Student: The target is an acyltransferase from Gammaproteobacteria.

Target sequence: MNNKLIIGDECDLQNTSIFMDNNDGRITIGDKTSIGRSMLVSFEEYPVSIGRECMISYDVEIRNTDSHAIYSSKTHERVNLGRPVVISDRVWMGCGSMVLKGSKVGMNSIIGAKSIVSGKIPDSCVAVGNPAKPIKNDVCWEKELF

Starting minibinder: MLFKIEKYPGSLIIKVGDKEFEIILEDDDDTDFVEEVTATDKSITIKFKNKNKKSEIIIFFGLN

Computed backbone of the complex, before any changes:
Amino acid sequence: MNNKLIIGDECDLQNTSIFMDNNDGRITIGDKTSIGRSMLVSFEEYPVSIGRECMISYDVEIRNTDSHAIYSSKTHERVNLGRPVVISDRVWMGCGSMVLKGSKVGMNSIIGAKSIVSGKIPDSCVAVGNPAKPIKNDVCWEKELF
Amino acid sequence: MLFKIEKYPGSLIIKVGDKEFEIILEDDDDTDFVEEVTATDKSITIKFKNKNKKSEIIIFFGLN
Repeated sequence: MNNKLIIGDECDLQNTSIFMDNNDGRITIGDKTSIGRSMLVSFEEYPVSIGRECMISYDVEIRNTDSHAIYSSKTHERVNLGRPVVISDRVWMGCGSMVLKGSKVGMNSIIGAKSIVSGKIPDSCVAVGNPAKPIKNDVCWEKELF
Repeated sequence: MLFKIEKYPGSLIIKVGDKEFEIILEDDDDTDFVEEVTATDKSITIKFKNKNKKSEIIIFFGLN
């Protein structure tokens, strides 16, 4: 069993906690991405991909799994398999936000503080809430306040 | 938890039981390197340099 954590060039990862317990799991972090004090949870064999030039603030949680199995009481089949997570390039994840299994955050988008992503977020928008929904479109962001 | 750690200039291989974890620092000019690896019975802390950036990650294996 071979699990991979791949970290791109010029990343700035500060006290990032990574929980891994996979058979052939994969976490990829693209070039020039910054991550504050935040948590990545990668159980099961579904990839977690974070793009280039992202700004992931602090107390963010990104997970491909529910961490524990749920079974049907009638069929005994597992009903909550893991699912991949994709955070595209130049995404800004606000502090305290969360990305749940199976989600995709489109490029250039901003997820508001304390928001929970549980589906697809379009490109170039601001999304907030639980579940997070777009509230502004056609936006961009910069790290500098100039 | 027993860890076997193999350290290379731009990567680490961590073996825990029958599982293997490869930590790869992608670097076009071979300037990245792992500065420090420390371990507890539940986690491994990695400090590394990626050009002029210093990073620190903490990896927990199998526990949430």

All structures and binding effects discussed here are predicted by computation, not measured in a laboratory.

What does D18L do to the binder?

Tutor: It is predicted to impair binding. Both aspartate and leucine only graze target M1 from this loop position, so the contacts don't explain the loss. The starting design remains the reference, the best design so far.

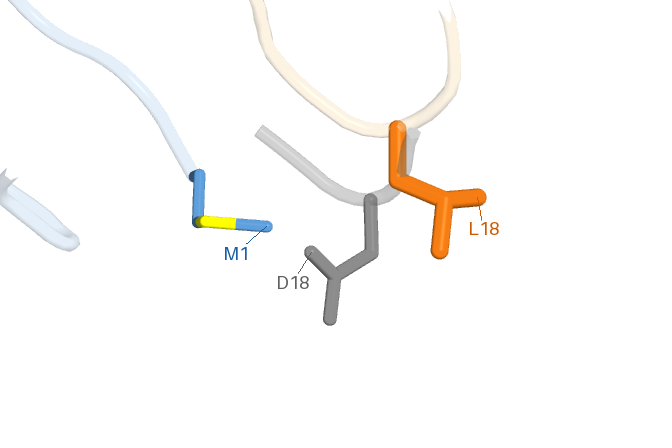
D18L near target M1, with the old side chain gray, the new one orange and target residues blue. Throughout, dashed lines are the polar contacts of just the one model drawn; the text counts only contacts that most of the models share.

Student: What about I24Y with E26F?

Tutor: That variant is expected to be a much weaker binder. In the reference, I24 makes backbone hydrogen bonds with target L5 and I7, E26 makes one with I7, and both lie against I6. With the aromatics, no reliable bound arrangement emerges. Their bulk may disrupt the strand pairing, though neither can be blamed individually.

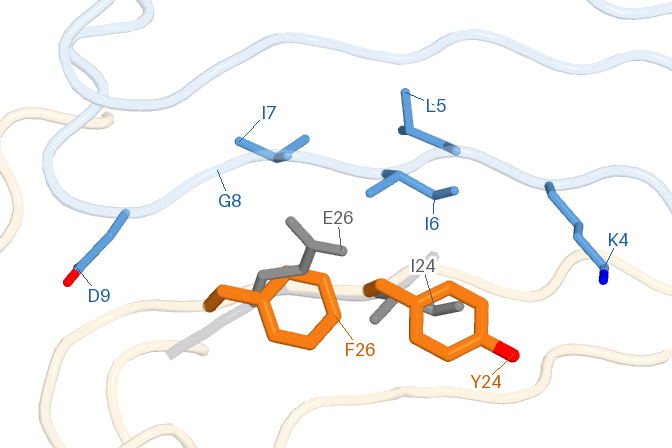
I24Y and E26F beside target residues K4 through D9.

Student: And E26P on its own?

Tutor: It is predicted to improve binding and becomes the reference. Proline gives up the backbone bond to target I7 and the contact with I6, resting instead against I7, G8 and D9. Binder D27 and D32 no longer sit close to target D9, while binder N50 gains a hydrogen bond to it. Removing an acid and stiffening this loop may ease charge repulsion.

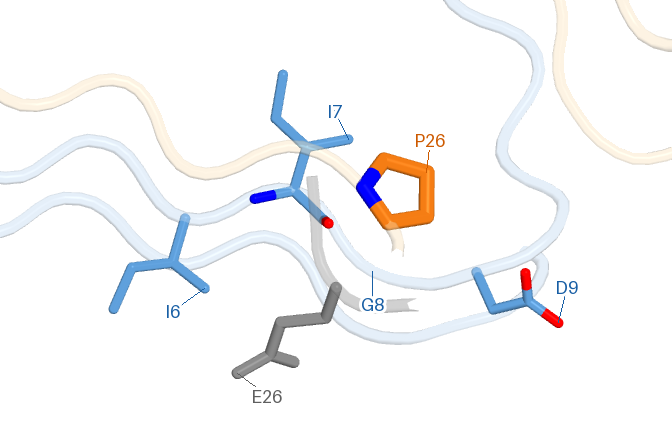
E26P with target I6, I7, G8 and D9.

Student: How does S55K fare?

Tutor: A large loss is predicted. Serine hydrogen-bonds to the backbone of target C11 and L13 and nestles against L13. Lysine keeps the bond to C11 and leans on that residue, but loses its hold on L13. The site seems to suit a short polar side chain.

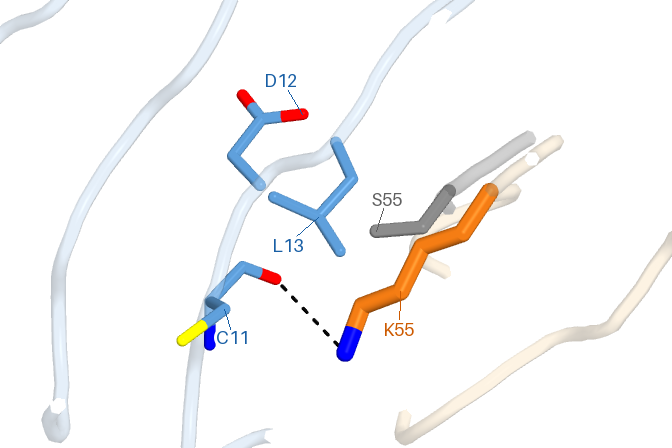
S55K with target C11, D12 and L13.

Student: Suppose N50I is combined with F61L?

Tutor: The pair is expected to hurt. N50 hydrogen-bonds to target D9 and the backbone of E10, whereas isoleucine can only rest against D9. Position 61 has little contact with the target either way. The lost polar bonds are a plausible cause, but this variant doesn't separate the changes.

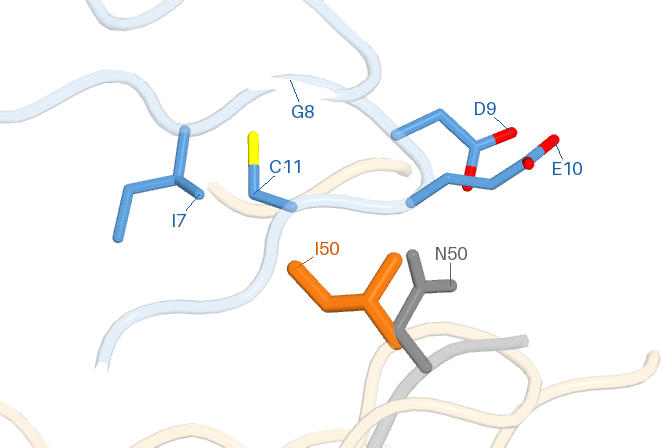
N50I beside target residues I7 through C11.

Student: What happens with E22T and F60L?

Tutor: Together they are predicted to impair binding severely. Threonine keeps the backbone pairing with target N3 and L5 and adds a hydrogen bond to N2. Leucine still touches target F19 and pairs with I18, but the backbone bonds from binder positions 60 and 62 to M20 disappear. That strand end may be loosening, through either change or both.

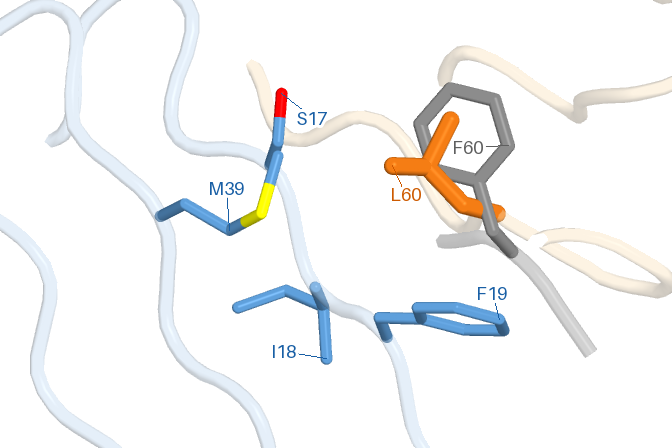
F60L with target S17, I18, F19 and M39.

Student: What does reversing a charge with E20K do?

Tutor: It gives a large predicted loss. Glutamate bonds to target N3 through its backbone; lysine still pairs with N3, adds M1 and touches N2. Elsewhere, binder F21 loses contact with target M20, and P26 with I7. The local contacts don't explain the loss, although a positive charge may be unwelcome near the target's amino terminus.

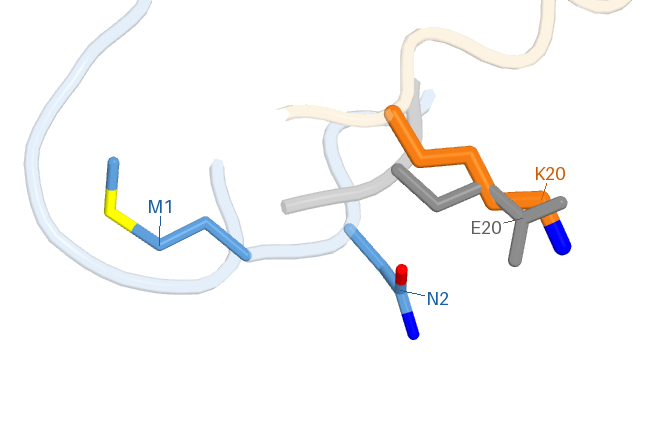
E20K with target M1 and N2.

Student: And E56D, which keeps the charge?

Tutor: It is expected to hurt badly. E56 pairs through its backbone with target L13, N15 and T16, and its side chain hydrogen-bonds to N15. With aspartate, the complex can't be modelled with confidence. Aspartate is a poor strand former, which may undermine that pairing.

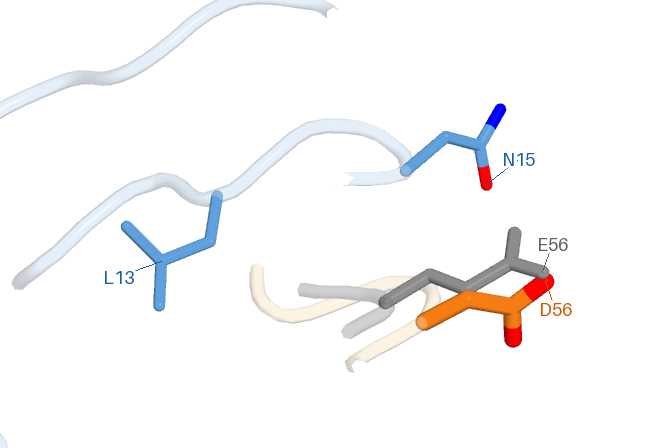
E56D with target L13 and N15.

Student: What about S55W?

Tutor: This variant is expected to be a far weaker binder. No dependable placement is found for it. Tryptophan probably can't fit where serine bonds to the backbone of target C11 and L13, consistent with the result for lysine.

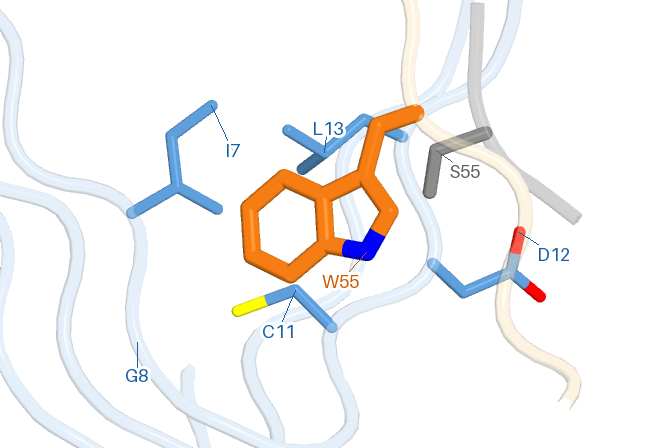
S55W, laid onto the reference's pose, with target I7, G8, C11, D12 and L13.

Student: How does L25A turn out?

Tutor: A large loss is predicted here too. Leucine lies against target I7, which alanine hardly reaches. Binder P26 also loses I7, and N50 loses its bonds to target D9 and E10. The leucine may both cover a hydrophobic patch and brace the surrounding loops.

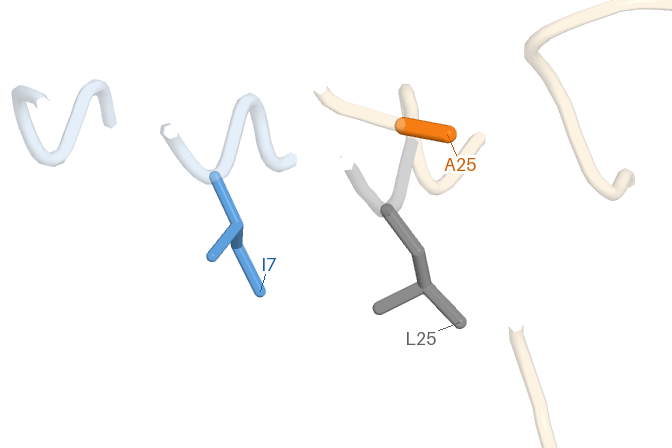
L25A with target I7.

Student: What if I59L is paired with G62R?

Tutor: The pair is predicted to improve binding, and both changes enter the reference. Leucine packs against target I18, which isoleucine only brushed. Arginine keeps glycine's backbone pairing with target M20, and its long side chain reaches F43 and hydrogen-bonds to the backbone of S67. Binder K19 loses its salt bridge to target D21, but K19 and F21 now touch N22. Either change could supply the gain.

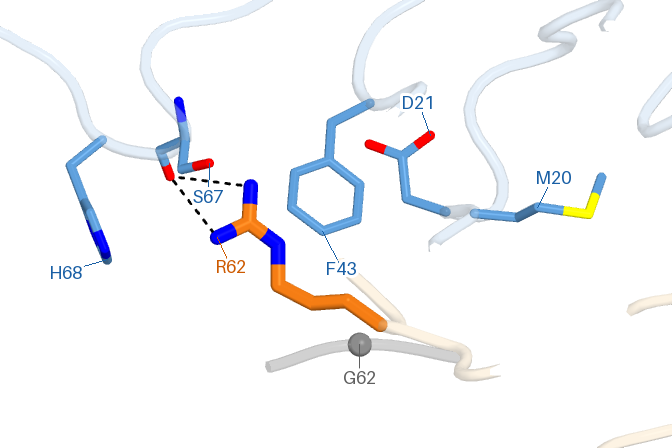
G62R with target M20, D21, F43, S67 and H68.

Student: What comes of E56F with R62Y?

Tutor: They are predicted to impair binding sharply. Phenylalanine rests on target N15 but keeps its backbone pairing only with L13. Tyrosine loses arginine's bonds to target M20 and S67 and scarcely meets D21 and F43. Both ends of this binder strand lose hydrogen bonds, so either change could be responsible.

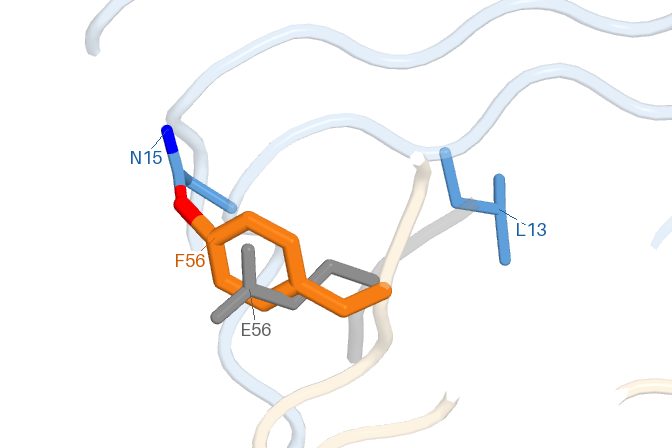
E56F with target L13 and N15.

Student: And F60Y?

Tutor: Predicted binding is about the same, so the reference keeps phenylalanine. Either ring lies against target S17 and F19, with the backbone paired to I18 and M20. The added hydroxyl finds no new partner.

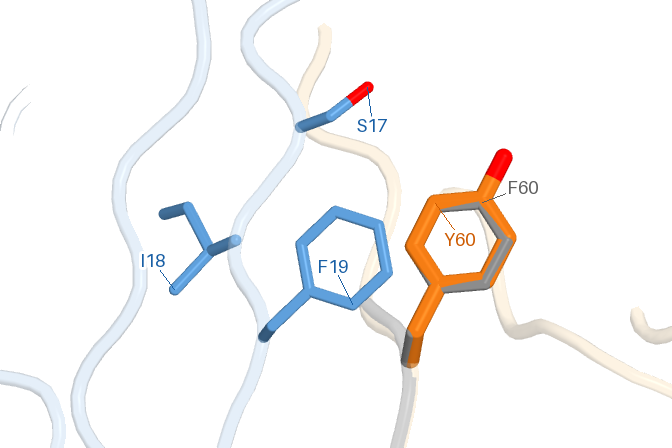
F60Y with target S17, I18 and F19.

Student: What about E20D together with E56I?

Tutor: They are expected to make little difference and aren't kept. Aspartate preserves the charge and the backbone bond to target N3. Isoleucine replaces the side-chain hydrogen bond to target N15 with packing and keeps all the backbone pairing. Since isoleucine favors strands, position 56 may depend more on strand geometry than on charge.

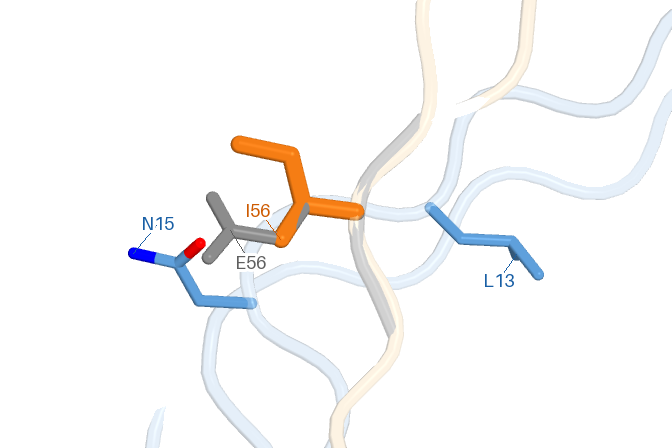
E56I with target L13 and N15.

Student: How does N50S do?

Tutor: It is expected to help, and it joins the reference. Serine drops asparagine's hydrogen bond to target D9 but keeps the one to the backbone of E10. Binder P26 and K51 also lose contact with D9. The smaller polar residue may fit this loop more comfortably, but the contacts don't show a clear reason for the gain.

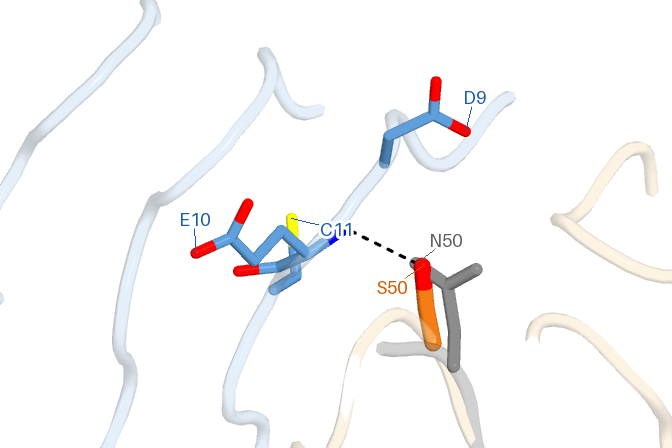
N50S with target D9, E10 and C11.

Student: What does I58T do?

Tutor: It leaves predicted binding roughly unchanged, so isoleucine stays. Threonine loses the packing against target N15 but preserves the backbone bonds to T16 and I18. Both residues branch next to the backbone and suit strands, which may matter more here than hydrophobicity.

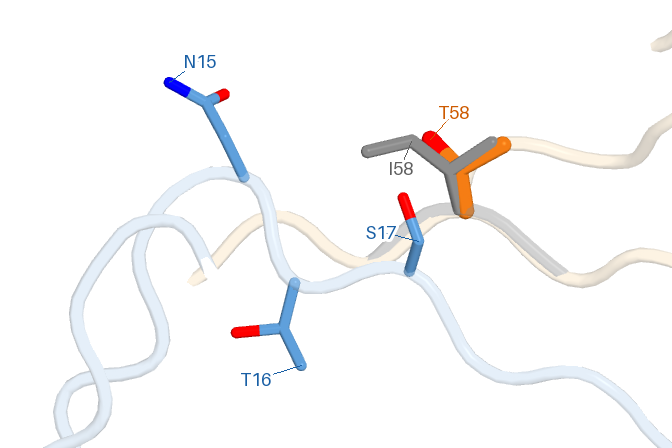
I58T with target N15, T16 and S17.

Student: And S50I?

Tutor: The predicted loss is large. Isoleucine can't make serine's hydrogen bond to the backbone of target E10, and it only skims D9. Asparagine and serine both supply that bond, so a polar group seems important here. This also supports suspecting N50I in the earlier pair.

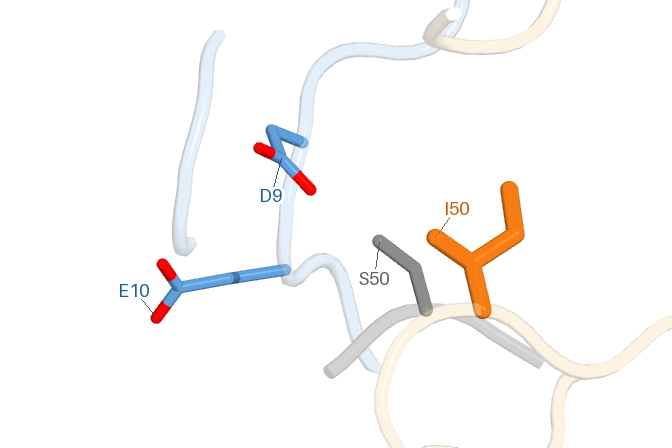
S50I with target D9 and E10.

Student: What is the effect of I57L?

Tutor: That variant is expected to be a much weaker binder. Isoleucine packs against target L13 and I18. Leucine keeps L13 but trades I18 for I7 and T16, and farther away binder F21 loses target D21 and N22. The two are equally large, so the branching probably determines the fit.

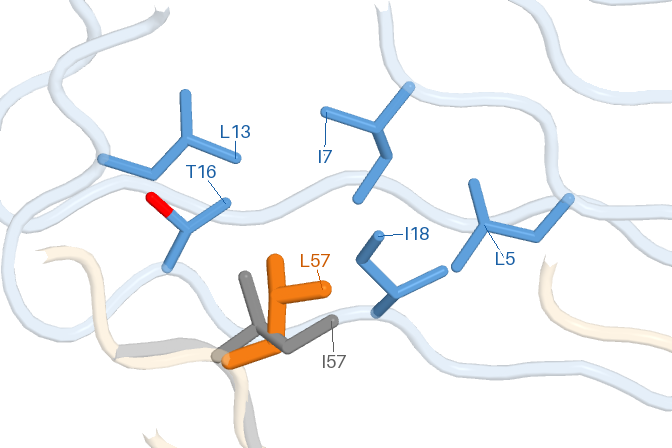
I57L with target L5, I7, L13, T16 and I18.

Student: Which design is best overall?

Tutor: The one carrying E26P, N50S, I59L and G62R. It is expected to be a far stronger binder than the start, and its interface is modelled with confidence.

Final sequence: MLFKIEKYPGSLIIKVGDKEFEIILPDDDDTDFVEEVTATDKSITIKFKSKNKKSEIILFFRLN

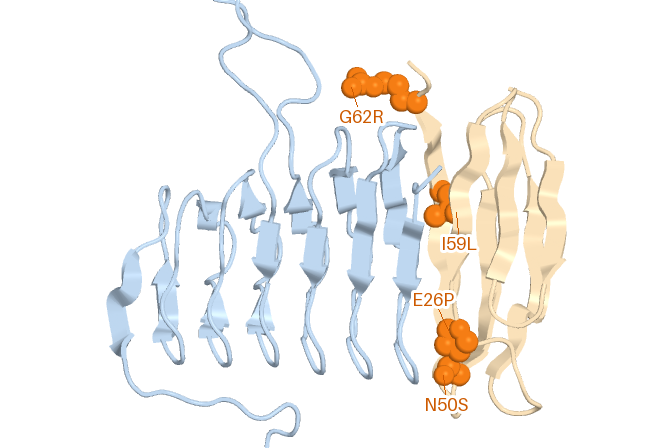
The final complex, with the target pale blue, the binder pale orange and side chains that differ from the start as orange spheres.

Student: So what does this target want from a binder?

Tutor: The predictions favor two binder strands paired with the target's backbone: positions 20 to 24 along target N3 to I7, and 56 to 62 along L13 to M20. Between them, they favor hydrophobic side chains: leucine at 25, near target I7, and isoleucine at 57, against L13 and I18. Leucine at 59 and arginine at 62 are favored as a pair, with the arginine reaching target F43 and S67.

Near the target's acidic loop, they favor proline at 26 and serines at 50 and 55, which hydrogen-bond to its backbone. Position 60 accepts phenylalanine or tyrosine, and 58 accepts isoleucine or threonine. Glutamate or isoleucine appears workable at 56, and either acid at 20.

They disfavor bulk at 55, isoleucine at 50, aspartate at 56, lysine at 20, leucine at 18 or 57, and alanine at 25. Aromatics at 24 and 26, or at 56 and 62, are disfavored as pairs, as is E22T with F60L. Even a conservative change can be costly in these predictions, so preserving strand pairing and side-chain shape comes first.